The target was the bacterial ribonuclease VapC: MVIDTSALVAILTDEPDAELLEGAVADDPVRTMSTASYLETAIVIESRFGEPGGRELDLWLHRASVALVAVDADQADAARLAYRRYGKGRHRAGLNYGDCFSYALAKVSGQPLLFKGEAFRLTDVAAVH

The starting binder was a 118-residue nanobody: QVQLQESGGGLVQAGGSLRLSCAASAAINDDMVLGWYRQAPGKERAAAAAAIYRRKTFAADSVKGRFTISRDNAKNTVYLQMNSLKPEDTAVYYCAAWLSIWSDEKYWGQGTQVTVSS

Computed backbone of the complex, before any changes:
């Protein structure tokens, strides 16, 4: 699977569905996250919760054996196409800048995406159930 | 707009305790991130001391086990219980709020002085 920022923030902040999301992660031996999504998660968590939030992020990724995948040119091309097709102001999915990197990694790797909310559901990305 | 007002600051001896309160002008709810930040003398920026989102709490390593953040949504109030106070805890303490975890909009209180004497 590819883990989107929305799912990881929910896990780290113990949202009501955090257990369900963690269960989905535990059921998949292939666990990846875009380095762009990692940075977005770190910015959200650390700006609200400080260094202790950042430490929880790093510990969780380590314990879950999540591979951080660098953004390459193929992913950048996929992200560009994702924004053209599904981007804010272009489609009711309304993908933002950060969403495009999670989408791109999922499409390029052929892996399903773990996420929250409605935006990705309105795209052709394979969703984790 | 949310207005935040801190109270409960003052002078206390090392090893003592204080409880800070932060009153909000509007209803607080479970979608908000609420926190206490402190600016030590001579520091340019306030740093996070403790934060709460729903039932999840975060605390800086320097205060972990000594400071406890809590909230009472019915009273529109956020609390910081500070125990085993040290001179290095001397700072202006600010209450802060975000309307949601995804919001960039942040509200600050006026600050309350805490001074810990040796």
């Amino acid at each position: 699977m590819v883990i989107d920022t929305s799912a990881l923030v929910a896990i780290l902040t113990d949202e009501p569905d955090a257990e369900l999301l963690e269960g989905a992660v535990a059921d998949d031996p292939v666990r990846t996250m875009s380095t762009a999504s990692y940075l977005e998660t770190a910015i959200v968590i650390e700006s609200r919760f400080g260094e202790p939030g950042g430490r929880e992020l790093d510990l969780w990724l380590h314990r879950a054996s999540v591979a951080l995948v660098a953004v390459d040119a193929d992913q950048a091309d996929a992200a560009r196409l994702a924004y053209r097709r599904y981007g804010k102001g272009r489609h009711r999915a309304g993908l933002n800048y950060g969403d495009c990197f999670s989408y791109a990694l999922a499409k390029v790797s052929g892996q399903p995406l773990l996420f929250k909310g409605e935006a990705f559901r309105l795209t052709d990305v394979a969703a984790v159930h | 707009q949310v207005q935040l007002q801190e109270s409960g600051g003052g002078l206390v001896q090392a090893g003592g305790s204080l409880r800070l309160s932060c009153a909000a002008s509007a209803a607080i709810n479970d979608d908000m991130v609420l926190g206490w930040y402190r600016q030590a003398p001579g520091k340019e920026r306030a740093a996070a001391a403790a934060a709460i989102y729903r039932r999840k709490t975060f605390a800086a390593d320097s205060v972990k086990g000594r400071f406890t953040i809590s909230r009472d949504n019915a009273k529109n109030t956020v609390y910081l219980q500070m125990n085993s106070l040290k001179p290095e805890d001397t700072a202006v303490y600010y209450c802060a709020a975000w309307l949601s975890i995804w919001s960039d909009e942040k509200y600050w209180g006026q600050g309350t002085q805490v001074t810990v004497s040796s």

The site comprised helical residues of the target, including Val9, Thr13, Val44, Arg48, Phe49 and Glu56, and a loop bearing Asp14 and Glu15. The nanobody met it mainly through CDR2 and CDR3. Residues are numbered sequentially along each chain, not by an antibody scheme. Each trial was made from and compared with the best design so far, called the parent. All structures and binding effects were computed rather than measured, and may be mistaken.

Trial 1 changed binder Ile101 to Thr in CDR3. The isoleucine lay against target Val9, Thr13 and Phe49, and its backbone hydrogen-bonded to Arg48. The replacement was predicted to destabilize the complex greatly. Threonine kept only the backbone bond, and binder Arg54 lost its packing against target Glu15. A smaller, more polar side chain probably covered this largely nonpolar patch poorly.

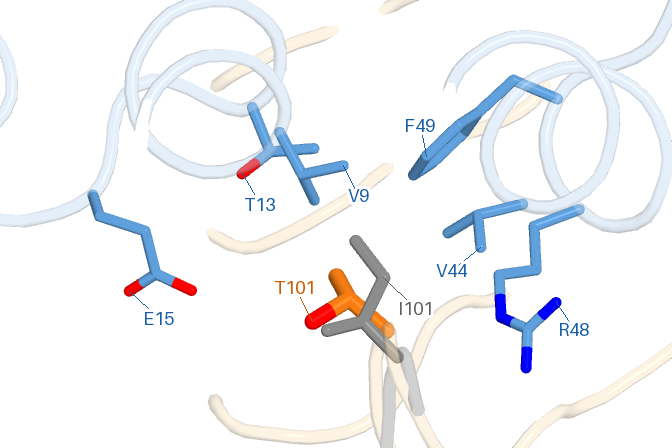
Binder Ile101 (old side chain, gray) to Thr (new, orange), with target residues including Val9, Thr13 and Phe49 in blue. These views use one predicted model apiece and draw its polar contacts as dashes; the description keeps to bonds found in a majority of the models.

Trial 2 combined Ile101 to Glu with Trp102 to Tyr, whose original indole touched target Thr5, Ser6, Val9 and Val44. A large destabilization was predicted, and the variant could not be placed reliably. Burying a carboxylate or shrinking the ring could each have been responsible.

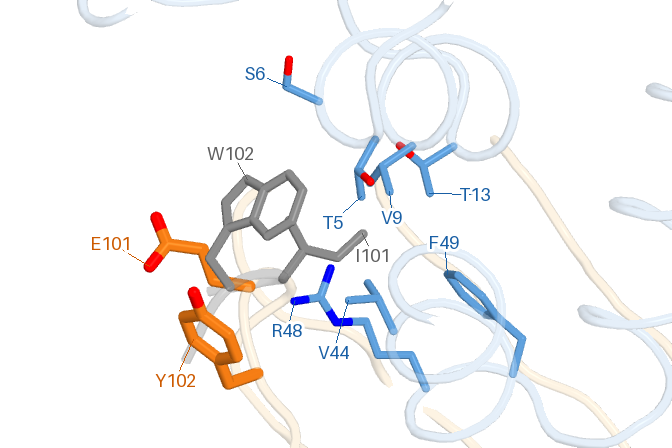
Ile101 to Glu and Trp102 to Tyr, with target Thr5, Val9, Val44 and Phe49.

In trial 3, the replacement was Phe58 to Leu in CDR2, where the ring rested on target Phe49, Gly53 and Glu56. Predicted stability was essentially unchanged, and the parent was retained. Leucine still reached Phe49 and Glu56, suggesting that an aliphatic group could serve here. Binder Ile101 meanwhile traded packing against target Val9 and Thr13 for Arg48.

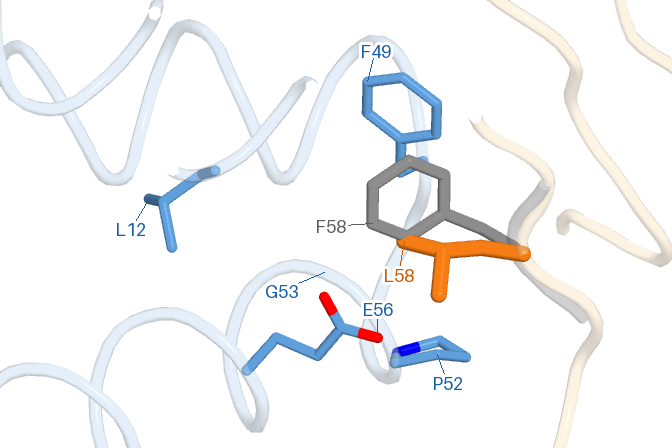
Phe58 to Leu, with target Phe49, Gly53 and Glu56.

Trial 4 changed Tyr53 to Glu. This CDR2 tyrosine contacted target Thr13, Glu15 and Phe49 and hydrogen-bonded to Glu15. The complex was predicted to be strongly destabilized, and no dependable binding geometry emerged. Likely causes were loss of the ring and a negative charge introduced beside Glu15.

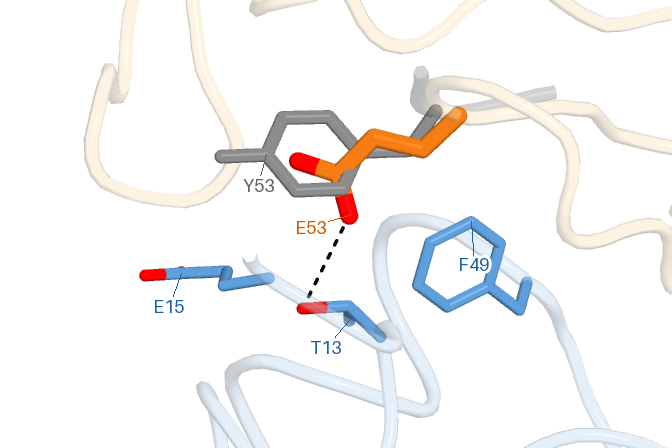
Tyr53 to Glu, with target Thr13, Glu15 and Phe49.

Trial 5 changed the neighboring Arg54 to Lys. The arginine lay against target Glu15 and formed a salt bridge with it. This replacement was predicted to stabilize the complex and was carried forward. Lysine kept the packing without the salt bridge, so the contacts did not explain the gain.

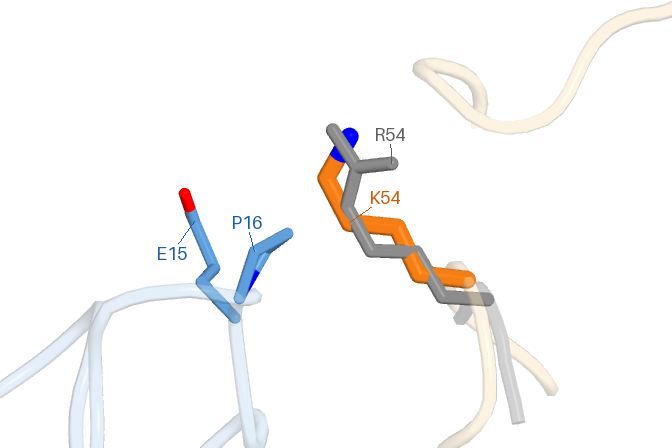
Arg54 to Lys, with target Glu15 and Pro16.

Trial 6 changed Ala51 to Thr, at a CDR2 position touching target Phe49. The prediction was a destabilized complex. Threonine also touched Phe49, leaving the cause unclear, although its branched, polar side chain may have suited the space less well than a methyl group.

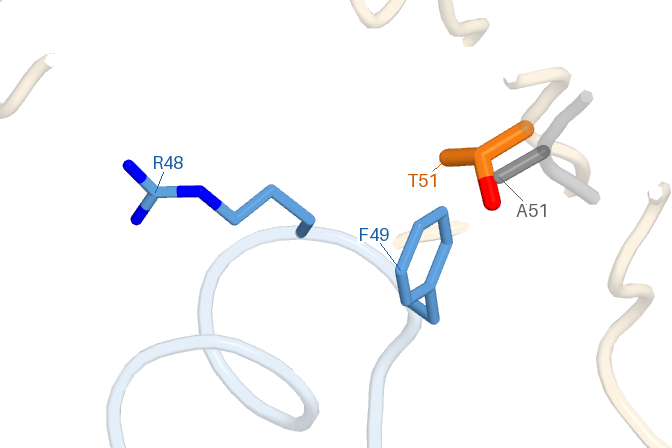
Ala51 to Thr, with target Arg48 and Phe49.

Trial 7 paired Ala51 to Gly with Tyr53 to Trp. Both original residues met target Phe49, and the tyrosine also engaged Thr13 and Glu15. Together the replacements were predicted to destabilize the complex severely, and the binder's position became uncertain. Removing the methyl group, exchanging the phenol for a bulkier indole, or both may have spoiled the fit.

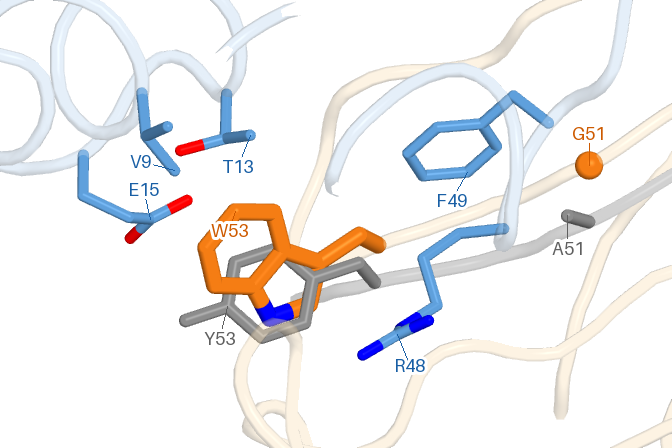
Ala51 to Gly and Tyr53 to Trp, with target Thr13, Glu15 and Phe49.

Trial 8 changed Ile101 to Ser, at the contact with target Val9, Thr13, Arg48 and Phe49. Strong destabilization was predicted, with no reliable model of the interface. As with threonine, the likely problem was too little hydrocarbon to cover the patch.

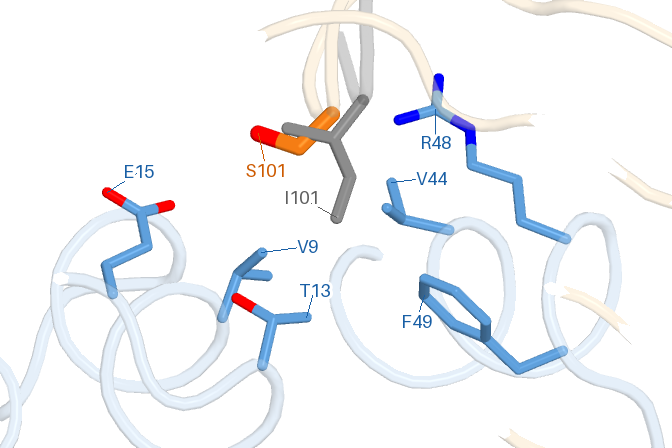
Ile101 to Ser, with target Val9, Thr13, Arg48 and Phe49.

Trial 9 introduced Lys54 to Leu and Phe58 to Trp. In the parent, the lysine touched target Glu15, and the phenylalanine touched Phe49 and Gly53. The pair was predicted to stabilize the complex, giving a new parent. Leucine still met Glu15, while tryptophan spanned target Thr13 and Phe49. Binder Lys56 gained a hydrogen bond to the backbone of target Leu12, and binder Arg55 and Lys56 lost contacts with target Asp14. The broader ring may have helped, but neither replacement was tested alone.

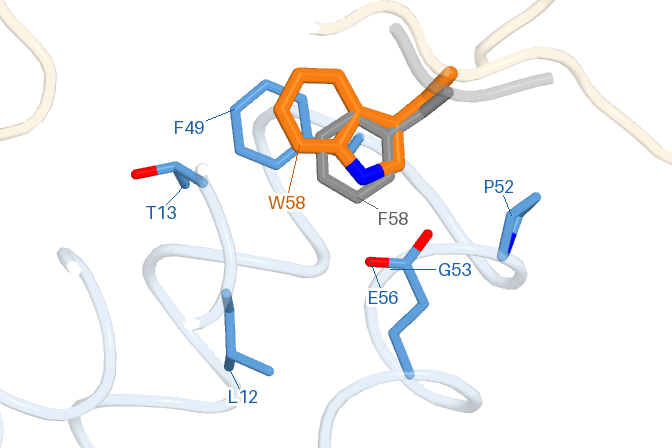
Phe58 to Trp, with target Leu12, Thr13, Phe49 and Pro52.

Trial 10 changed Ala59 to Val in CDR2 and Lys106 to Ala in CDR3. The old residues only grazed target Pro52 and Ser47, respectively. Stabilization of the complex was predicted, and both replacements were kept. Valine remained at the fringe of Pro52, alanine made no persistent target contact, and binder framework Tyr37 gained packing against target Arg48. The benefit may therefore have been indirect.

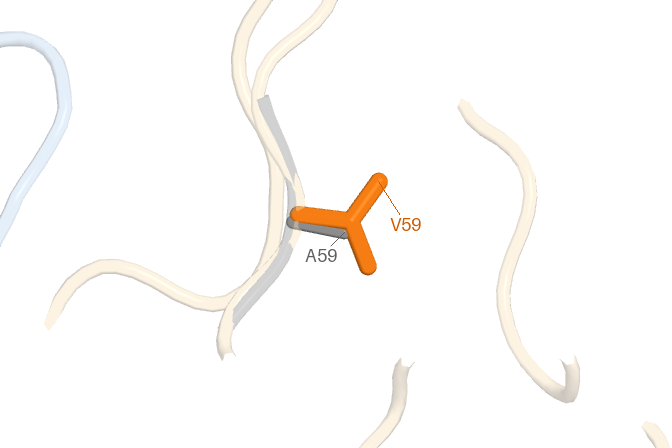
Ala59 to Val, with no target residue near enough to be drawn.

Trial 11 combined Leu54 to Ile with Trp98 to Asp. The leucine touched target Glu15, and the CDR3 tryptophan covered target Ser47 and Arg48. These replacements were predicted to destabilize the complex greatly. No trustworthy arrangement was obtained. Exchanging a large ring for a small charged group seemed the likelier cause, although the effects were not separated.

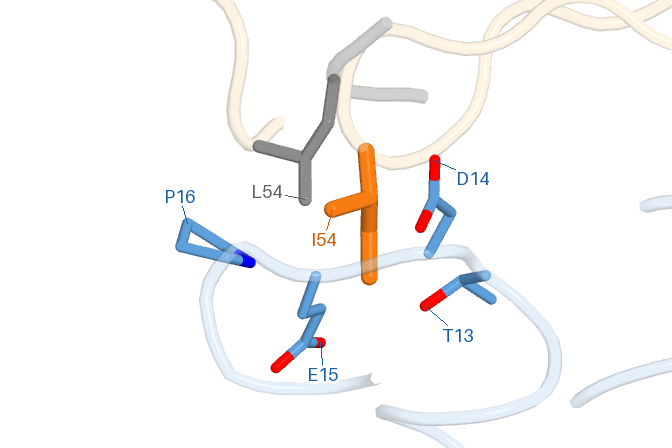
Leu54 to Ile, laid onto the parent's pose, with target Asp14, Glu15 and Pro16.

In trial 12, Tyr53 to Trp accompanied Ser100 to Arg. The tyrosine contacted target Thr13, Glu15 and Phe49, whereas the CDR3 serine merely brushed Arg48. The predicted result was a large destabilization. Tryptophan preserved the packing but not the hydrogen bond to Glu15, the new arginine found no lasting target partner, and binder Tyr37 lost its packing against target Arg48. The missing hydrogen bond plausibly contributed.

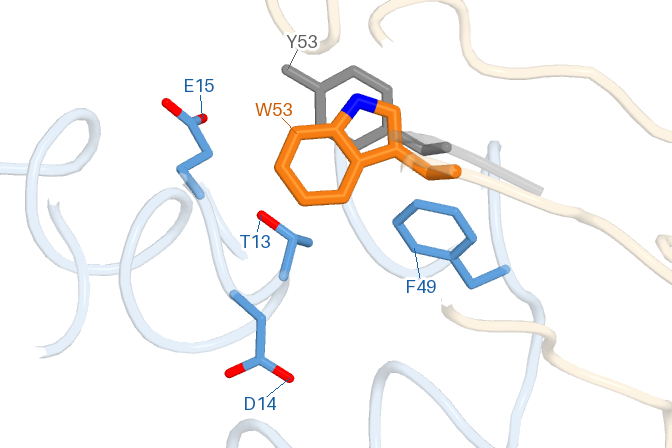
Tyr53 to Trp, with target Thr13, Glu15 and Phe49.

Trial 13 changed Tyr53 to Arg and Ile101 to Thr. In this parent, the tyrosine had the same partners, and the isoleucine lay against target Val44 and Phe49. The complex was predicted to be heavily destabilized. Yet arginine kept the tyrosine's packing, hydrogen-bonded to target Thr13 and formed a salt bridge with Glu15, and binder Trp58 gained a hydrogen bond to target Glu56. Threonine packed only against target Val9, and binder Tyr37 again lost its packing. The added polar contacts apparently could not offset the losses.

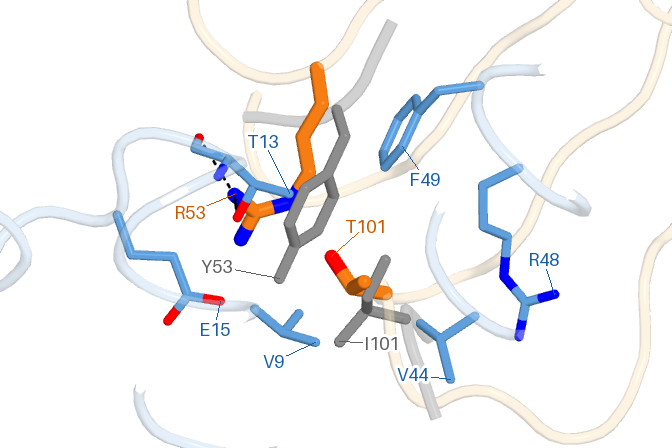
Tyr53 to Arg and Ile101 to Thr, with target Val9, Thr13, Glu15 and Phe49.

Trial 14 altered the same two neighbors of target Phe49, with Tyr53 to Gln and Ile101 to Leu. This pair was also predicted to destabilize the complex greatly. Leucine reached target Val9, Val44, Arg48 and Phe49, but glutamine retained only Phe49, and binder Tyr37 no longer packed against Arg48. With the nonpolar patch still covered, losing the tyrosine was the more probable cause.

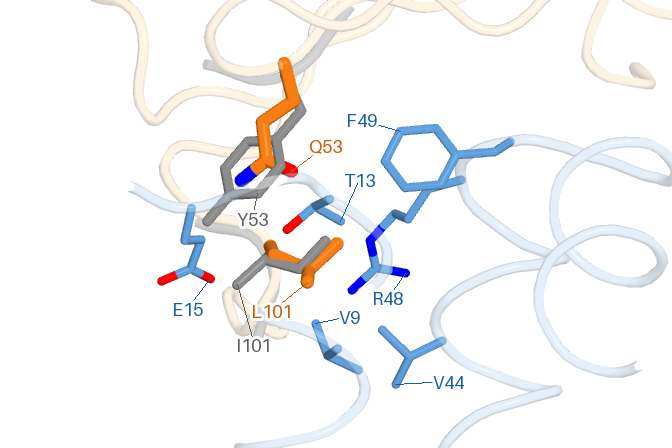
Tyr53 to Gln and Ile101 to Leu, with target Thr13, Glu15, Val44 and Phe49.

Trial 15 combined Trp58 to Phe with Ile101 to Phe. The tryptophan touched target Thr13, Phe49 and Pro52, and the isoleucine touched Val44 and Phe49. The combination was predicted to destabilize the complex. Binder Phe58 returned to target Phe49, Gly53 and Glu56, while binder Phe101 added packing against target Val9, Ile45 and Arg48. Crowding at position 101 or loss of the indole at 58 may have outweighed that wider contact.

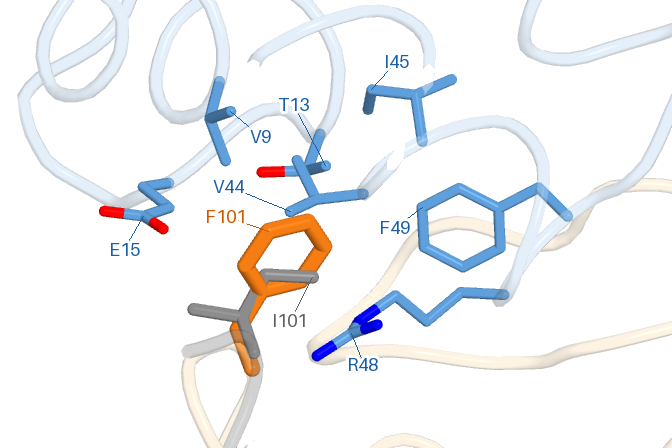
Ile101 to Phe, with target Val9, Val44, Ile45, Arg48 and Phe49.

The best design came from trial 10 and carried Arg54 to Leu, Phe58 to Trp, Ala59 to Val and Lys106 to Ala. Its interface was modelled with confidence, and its complex was predicted to be far more stable than the starting one. Its sequence was: QVQLQESGGGLVQAGGSLRLSCAASAAINDDMVLGWYRQAPGKERAAAAAAIYLRKTWVADSVKGRFTISRDNAKNTVYLQMNSLKPEDTAVYYCAAWLSIWSDEAYWGQGTQVTVSS

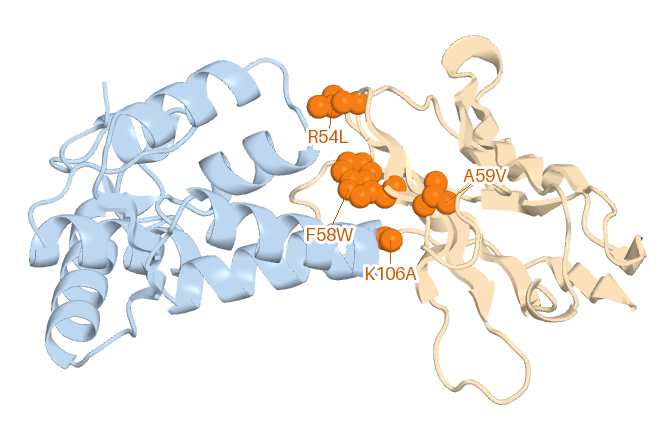
The final complex, with the target pale blue, the binder pale orange and side chains differing from the start as orange spheres.

Overall, the predictions favored a binder that surrounded target Phe49 with nonpolar and aromatic side chains and hydrogen-bonded to target Arg48 through binder Tyr37 and the backbone at positions 101 and 103. The clearest preferences in the binder were isoleucine at 101 and tyrosine at 53, which combined ring packing with a hydrogen bond to target Glu15. Alanine was preferred to threonine at 51. Tryptophans at 98 and 102 appeared worth keeping, although each was replaced only alongside another change. Position 58 accepted sizeable hydrophobic residues, position 54 needed no salt bridge, and the peripheral Val59 and Ala106 were favored as a pair. The predictions argued against small polar residues at 101, against an acidic residue at 53, and against judging a replacement by its added contacts alone.